# Side-chain replacements in a minibinder against QueD

The target is 6-carboxytetrahydropterin synthase, QueD, from Thermoprotei.

Target sequence, possibly a single domain of the protein: MGATGLRTCISVKSRFIAGHRVPENLSQKCSKIHGHNYLVRVKVCVDGSTPWVMDLDELSKAVNTLLEPLDHSYILSEGQEDIAGAKNVRLPIKIASAEELSRWIYESLENMGIKGLSEVEVCETEDYCASYGE

Starting sequence of the 64-residue binder: SMEITIGTKKLSDKEQEELAQEYIDFMEEMGEEARLFLENAAENSKKAGNTIRYQILKEYLESR

The predicted pose of the binder on its target:
């Protein structure tokens, strides 16, 4: 934190459409293929006295490069079987949930070299979002 | 590290019908934004020899 405890932040949003299933024991309804228009918001912060965070186009490009393979795919957790006839994207996550996606995106952006990463938020609907960070 | 695959499993006739209906239900829920999902599923079904699923999806897409 800076001297005032205030921070200067920027955010980038990206969207993609994907399907997923959750284990039947967690939700009977969502054990069939279910789809969302995902909204991802990525927040990067620096000390509040700083007049510049980072190039917004650079942040946006990193986010979109990471998320592009997920668009129009089925997102699978580590242990799920492939969905026949689908583009399957298997992630190192335990459940294909918004919570696990937010964490995976956060960690992936850190590994890509994004500094000052504060929060990743993943929304499955207007009413349901999960976040990882601060 | 993500792993990207195309599902190529040959399905029983019953599985083909059930999974075709599941995709149709997905498109009814999502609307035209899901069209590419069904187009890809139809094409991949054809390539994998799941011709029942292919025909169901193709006819549905043409009816929209």
């Amino acid at each position: 934190m800076g001297a005032t405890g205030l921070r200067t932040c920027i955010s980038v949003k990206s969207r993609f459409i994907a399907g997923h299933r959750v284990p039947e024991n967690l939700s009977q309804k969502c054990s069939k293929i279910h789809g969302h228009n995902y909204l991802v918001r990525v927040k990067v912060c620096v000390d509040g006295s700083t007049p510049w965070v980072m190039d917004l186009d650079e942040l946006s490009k990193a986010v979109n490069t990471l998320l592009e393979p997920l668009d129009h795919s089925y997102i699978l957790s580590e242990g799920q079987e492939d969905i026949a006839g689908a583009k399957n994207v298997r992630l190192p996550i335990k459940i294909a949930s918004a919570e696990e996606l937010s964490r995976w995106i956060y960690e992936s952006l850190e590994n890509m070299g994004i500094k000052g990463l504060s929060e990743v938020e993943v929304c499955e609907t207007e009413d349901y979002c999960a976040s990882y960070g601060e | 590290s993500m792993e990207i695959t195309i599902g190529t499993k040959k399905l029983s006739d019953k599985e083909q019908e059930e999974l075709a209906q599941e995709y149709i239900d997905f498109m009814e829920e999502m609307g035209e934004e899901a069209r590419l999902f069904l187009e890809n599923a139809a094409e991949n079904s054809k390539k994998a020899g799941n011709t029942i699923r292919y025909q169901i999806l193709k006819e549905y897409l043409e009816s929209r």

The site comprises an exposed target strand, G85 to L91, and a neighbouring surface around target I17, I33 to N37, and H72 to Y74. The binder pairs its own strand with the former and lays two helices across the latter. All structures and outcomes here are computed predictions, not measurements.

Each variant is made from the working design, the best sequence so far, and is compared with it. Residues belong to the binder unless assigned to the target.

## I6R and E33N

I6, in the strand, rests against target K87, while E33, in the second helix, hydrogen-bonds to target N37 and H72. The sequence containing I6R and E33N is predicted to bind more loosely and is set aside. No reliable pose emerges. Arginine may be repelled by the target lysine, or asparagine may be too short to preserve the glutamate's bonding.

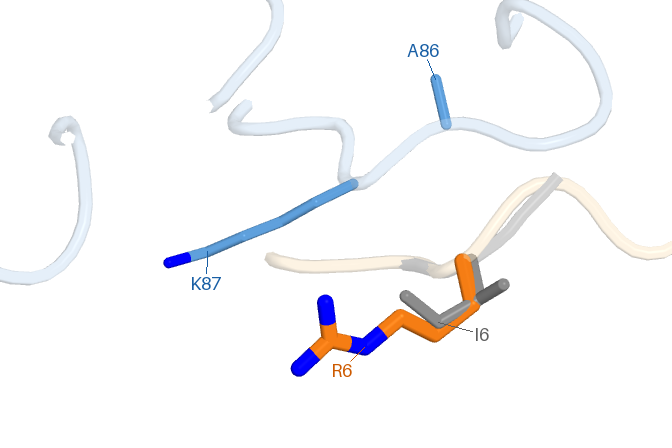
I6R beside target A86 and K87, with the old side chain gray, the new one orange and target residues blue. Here and below, any dashes link polar atoms that lie close in one sampled model; the text counts only contacts that most of the models share.

## E3L and Y23K

E3 pairs its backbone with target R90, and Y23, in the first helix, lies against target Y74. Compared with the working design, E3L with Y23K is predicted to reduce affinity sharply, and neither is kept. The binder cannot be placed with confidence, perhaps because lysine substitutes poorly for an aromatic packing surface.

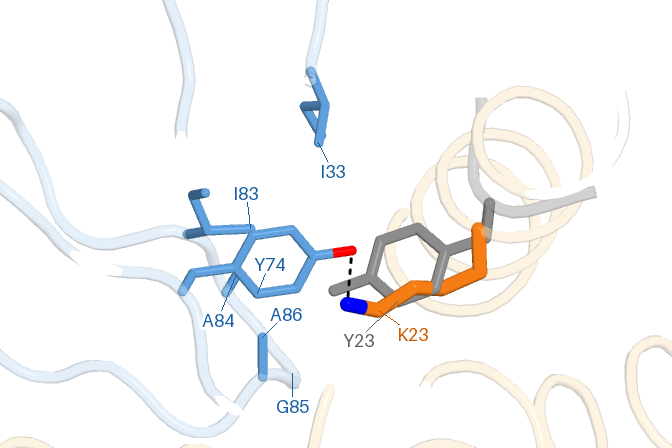
Y23K among target I33, Y74 and I83 to A86.

## T5F and E22I

T5 hydrogen-bonds to target D82 and pairs with the target N88 backbone. E22, in the first helix, forms a salt bridge with target R21 and both packs against and hydrogen-bonds to target I33. For this variant, the modelled interface binds about as well as before, so the working design stands.

F5 keeps the backbone pairing and lies against target L76, D82 and N88, while I22 retains only the packing. E3 gains a salt bridge to target R90, and I4 reaches target P69 and V89. These additions may offset the lost polar bonds.

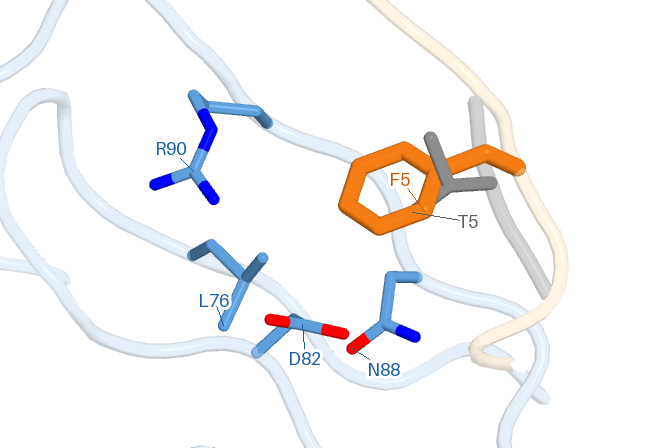
T5F with target L76, D82, N88 and R90.

## M30E and N44R

M30, in the first helix, covers target G35 and H36; N44, in the second, hydrogen-bonds to the target G85 backbone. With M30E and N44R, the complex is expected to form far less readily, and both are discarded. There is no dependable pose, but burying a carboxylate in place of methionine would plausibly be costly.

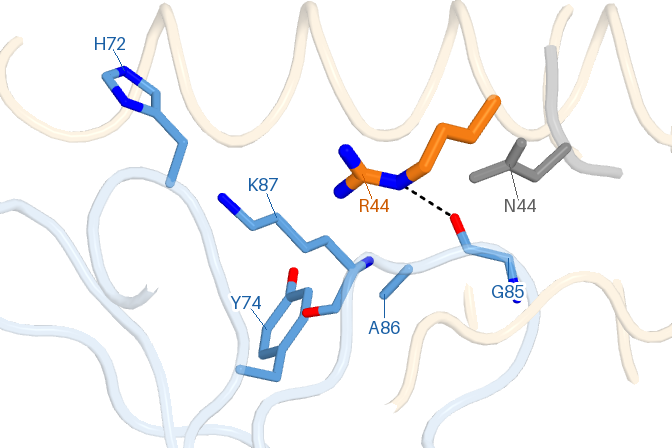
N44R near target H72, Y74 and G85 to K87.

## E22L and A41H

E22 engages target R21 and I33, whereas A41, in the second helix, only grazes target G85. In silico, E22L with A41H should lower affinity, and the pair is dropped. The binding geometry is uncertain. Since another variant tolerated isoleucine at position 22, crowding by histidine is a reasonable suspicion.

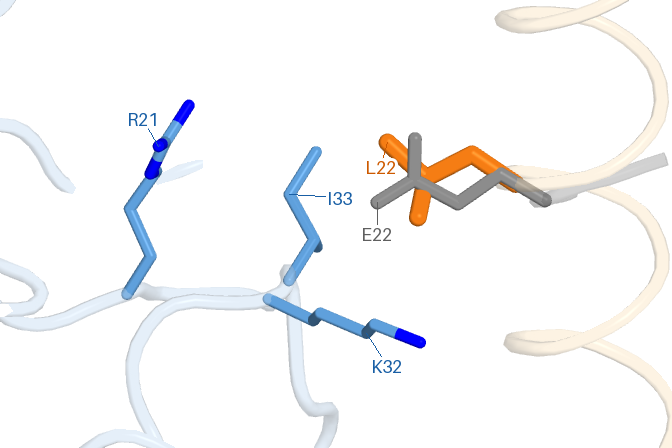
E22L beside target R21, K32 and I33.

## E22Y and F26Q

E22 and F26 sit a helical turn apart and both touch target I33, with F26 extending over target H34 and G35. Per the model, these replacements probably lower affinity greatly, and neither is retained. No convincing complex results. Loss of the phenyl ring's broad nonpolar face may be responsible, although tyrosine could also interfere.

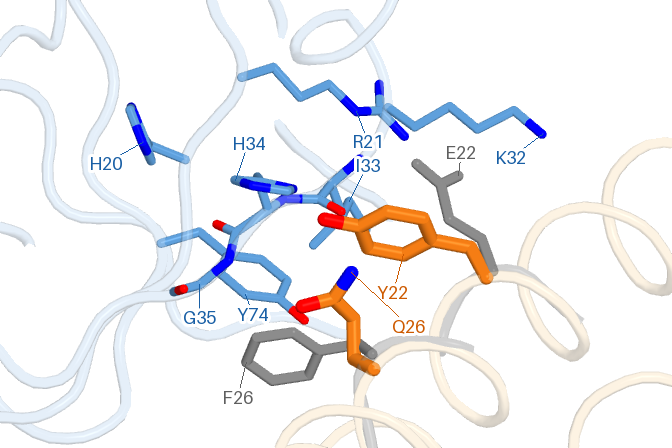
E22Y and F26Q overlaid on the working design's pose, near target R21, K32 to G35 and Y74.

## E3D and E29P

E3 pairs with target R90, and E29, late in the first helix, brushes target H34. The sequence containing E3D and E29P is predicted to bind much more loosely and is rejected. Its placement is unresolved. Proline lacks the amide hydrogen that a helix needs and may distort the segment carrying F26 and M30.

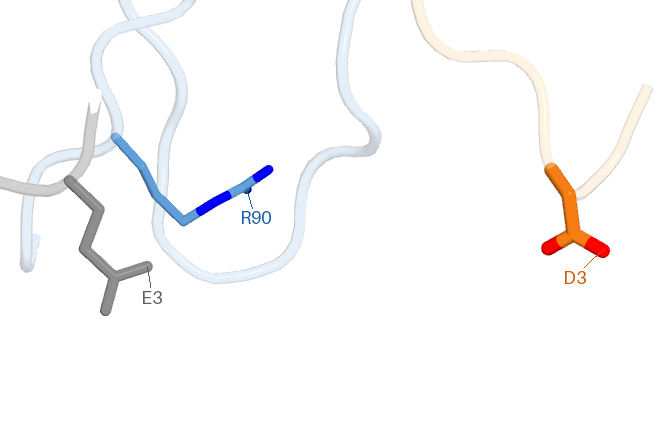
E3D overlaid on the working design's pose, beside target R90.

## E29D and M30V

E29 lies at the margin of target H34, and M30 contacts target G35 and H36. Compared with the working design, E29D with M30V is predicted to enhance affinity, and both are carried forward.

D29 makes no lasting contact, while V30 keeps methionine's partners and adds target I17. F26 gains target A18 and G19, although F37 leaves target I17 and A18, and Y23 leaves target Y74. The compact valine may let the helix settle differently, but its effect cannot be separated from that of D29.

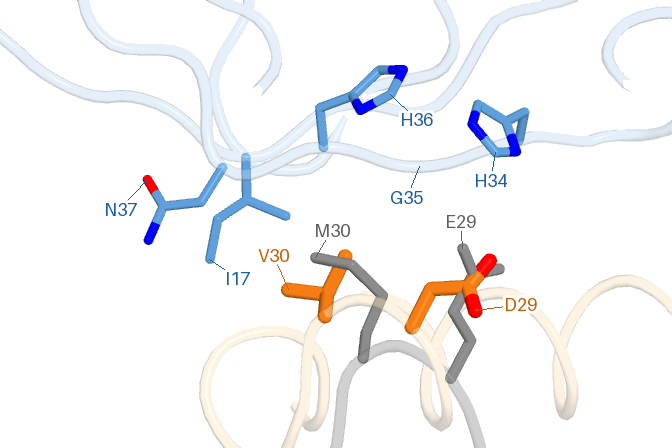
M30V and E29D with target I17 and H34 to N37.

## S1A and E22S

The terminal S1 skims target R90 and P92. E22 now lies against target K32 and I33, bonding to the latter's backbone. For this variant, the computed interface binds worse, and the working design is unchanged.

A1 remains peripheral. S22 still touches target I33 but bonds to the target S31 backbone instead. Y23 loses target I83, and N44 its bond to target G85, suggesting that the shorter side chain shifts the helices.

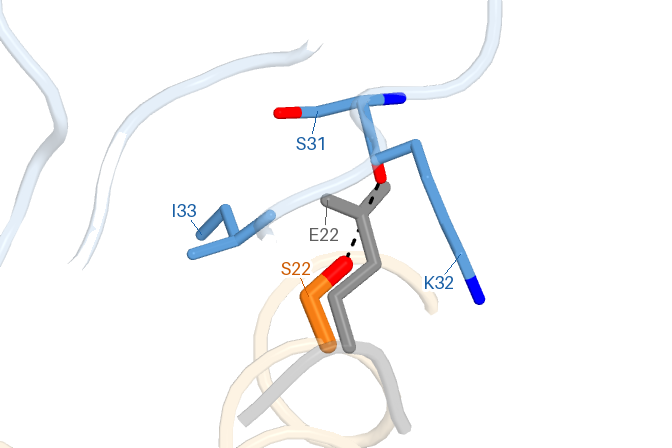
E22S beside target S31, K32 and I33.

## G7N and E22R

G7, at the strand's end, makes backbone hydrogen bonds with target G85 and A86; E22 contacts target K32 and I33. With G7N and E22R, the complex is expected to form far less readily, so neither is adopted. No pose is trustworthy. Position 7 may lack room for a side chain, and arginine would bring positive charge near target R21 and K32.

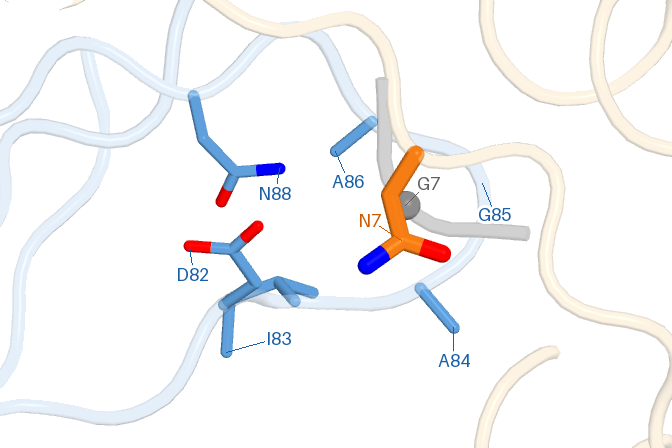
G7N against target D82 to A86 and N88.

## I4V and D29E

I4, in the strand, packs against target K87 and V89, while D29 has no stable partner. In silico, I4V with D29E should lower affinity, and the variant is set aside. V4 keeps both neighbours, E29 grazes target H34 and G35, and E22 loses its bond to target I33. Thinner strand packing or the longer acid could each contribute.

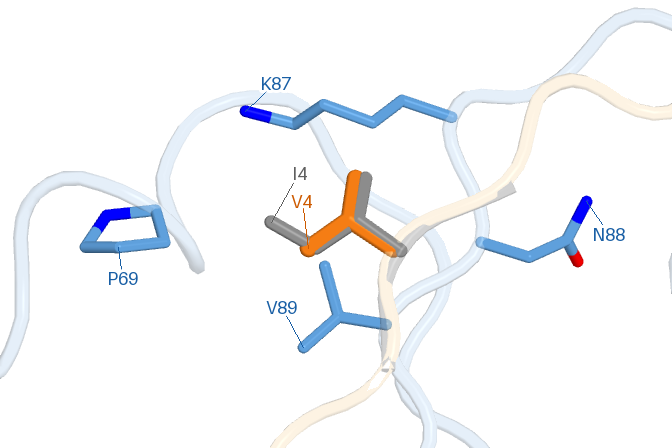
I4V with target P69 and K87 to V89.

## G7Y and N40W

G7 pairs with target G85 and A86, and N40, in the second helix, lightly touches the same target glycine. Per the model, these replacements probably lower affinity severely, and both are dropped. The binder finds no well-defined position. As with G7N, a side chain at position 7 may obstruct strand pairing, though the bulky tryptophan is also suspect.

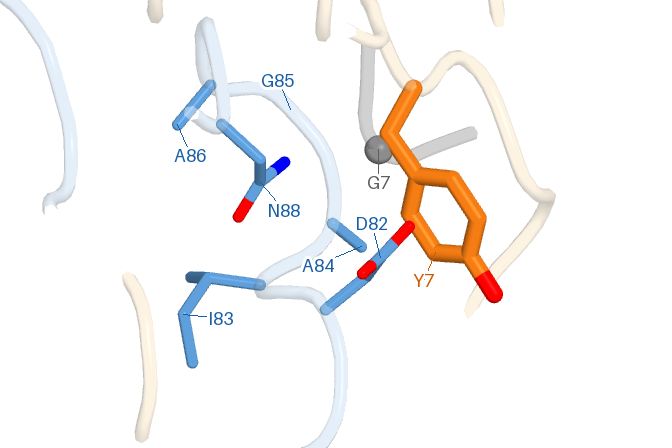
G7Y against target D82 to A86 and N88.

## T5Q and V30A

T5 bonds to target D82 and N88, and V30 covers target I17, G35 and H36. The sequence containing T5Q and V30A is predicted to bind more loosely and is not kept. Its contacts cannot be assigned reliably. Alanine probably underfills valine's space, and glutamine generally favors strands less than threonine does.

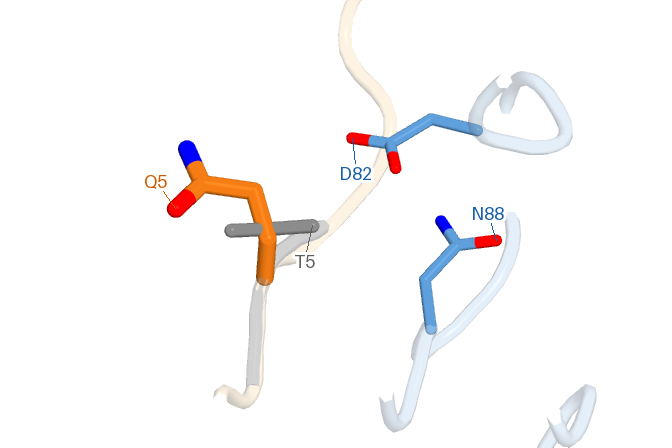
T5Q beside target D82 and N88.

## K14E and A41V

K14, early in the first helix, has no persistent target contact, and A41 just reaches target G85. Compared with the working design, K14E with A41V is predicted to enhance affinity, and both are adopted.

V41 packs against target G85 and A86, and F37 also gains target A86, while E14 stays off the interface. Valine plausibly fills a gap too small for the histidine tried earlier, although the charge reversal may help indirectly.

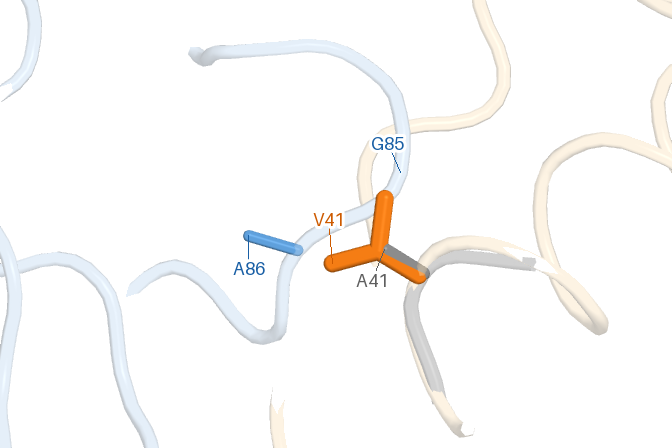
A41V beside target G85 and A86.

## E3Q and L36F

E3 now holds target R90 through a salt bridge as well as backbone pairing. L36, in the second helix, rests on target H72. For this variant, the modelled interface binds worse, and neither replacement is retained. Q3 keeps only the pairing, F36 scarcely reaches the histidine, and Y23 loses target I83. Both the missing charge and the ring's poorer fit are likely costs.

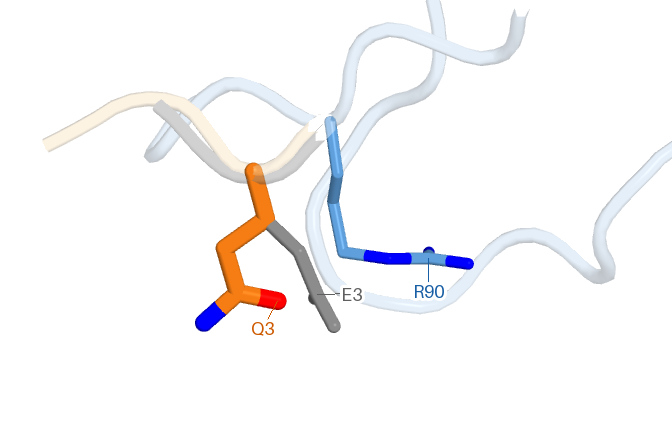
E3Q opposite target R90.

## I4V and D29F

I4 contacts target K87 and V89, and D29 now brushes target H34 and G35. With I4V and D29F, the complex is expected to form less readily, so the working design stands. V4 keeps the same partners, and F29 only skims target G35 and H36. The contacts offer little explanation, though both variants containing I4V fare worse.

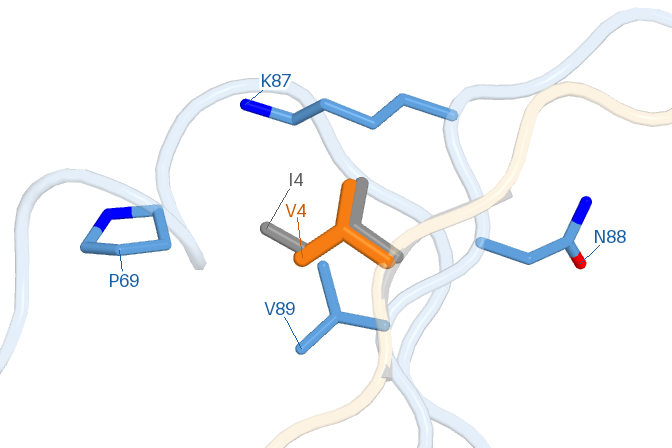
I4V near target P69, K87, N88 and V89.

## E3Q and I4L

These adjacent strand residues engage target R90 and target K87 and V89, respectively. In silico, E3Q with I4L should lower affinity, and the pair is discarded. Q3 again lacks the salt bridge, and L4 touches only target V89. The strand therefore seems sensitive to side-chain charge and shape even when its backbone pairing survives.

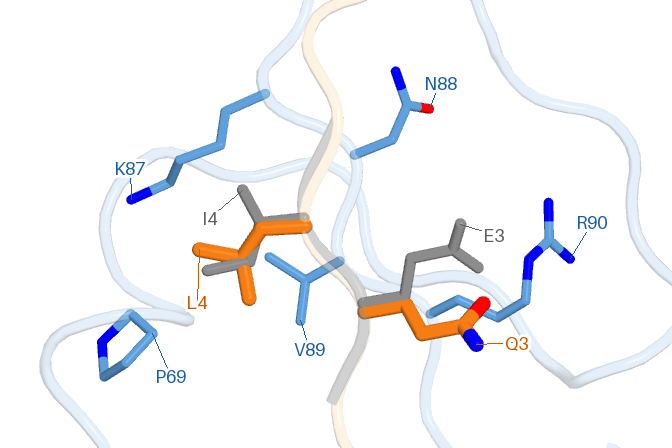
I4L and E3Q with target P69 and K87 to R90.

## T5A and F37W

T5 bonds to target D82 and N88, while F37, in the second helix, sits against target H72, S73 and A86. Per the model, these replacements probably lower affinity, and neither is kept.

A5 retains only its backbone pairing. W37 adds a bond to the target H72 backbone but leaves target A86. Also lost are the E3 salt bridge, E22 packing against target I33, and a Y23 bond to target A84, which suggests that the larger ring displaces the binder.

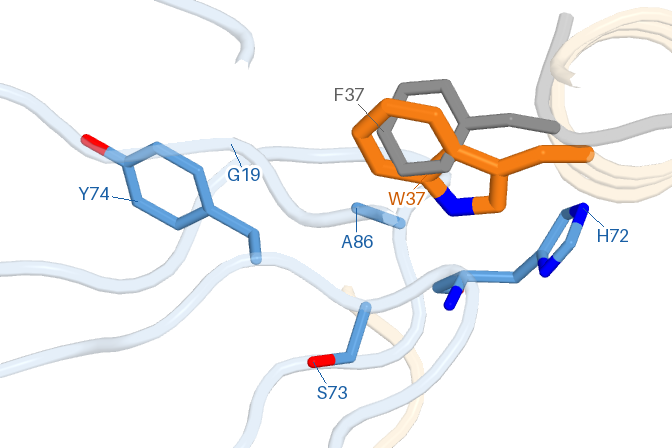
F37W among target G19, H72 to Y74 and A86.

## Q21E and R53L

Q21, in the first helix, makes no sustained target contact. R53, in the third, lies against target A84 and bonds to its backbone. The sequence containing Q21E and R53L is predicted to bind much more tightly and becomes the working design.

Neither new residue holds the target, but L19 now packs against target A84 and Y23 bonds to the target A86 backbone. The benefit appears indirect: removing arginine may let this target segment settle against the first helix, though E21 could also contribute.

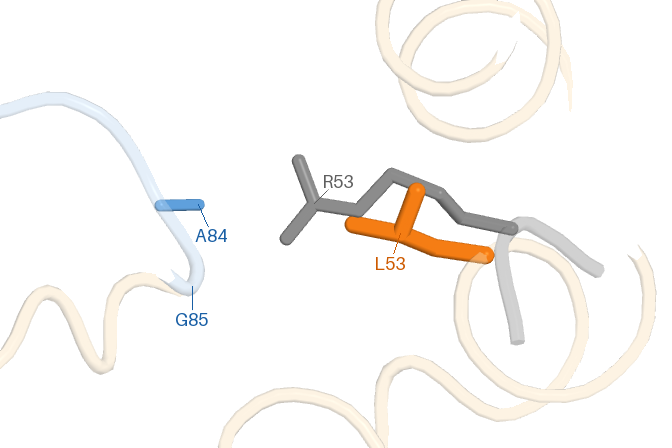
R53L near target A84 and G85.

## The resulting design

The best design carries K14E, Q21E, E29D, M30V, A41V and R53L, and is predicted to bind far better than the starting sequence, with a confidently modelled interface.

Final sequence: SMEITIGTKKLSDEEQEELAEEYIDFMEDVGEEARLFLENVAENSKKAGNTILYQILKEYLESR

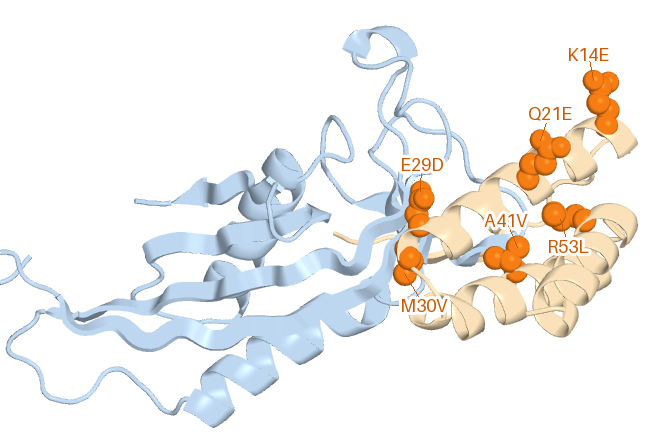
The final complex, with the target pale blue, the binder pale orange and side chains that differ from the start as orange spheres.

## What QueD asks of a binder

Because replacements came in pairs, preferences at single positions remain inferences. The predictions favor a strand paired with target G85 to R90. It carries a nonpolar M2 against target P69, V89, L91 and W104, glutamate at position 3 for target R90, isoleucine at 4, and glycine at 7. Threonine at 5 bonds to target D82, although phenylalanine appears tolerable.

On the helices, they favor aromatic Y23, F26 and F37, leucine at 36, and compact valines at 30 and 41, facing target G35 and G85 respectively. E22, E33 and N44 supply polar bonds around this packing, while L19 and Y23 meet target I83 and A84 without an arginine at 53.

The predictions argue against side chains at position 7, proline in the first helix, charges at packing positions 23 and 30, loss of the charge at 3 or the ring at 26, and bulkier rings at 36, 37 and 41.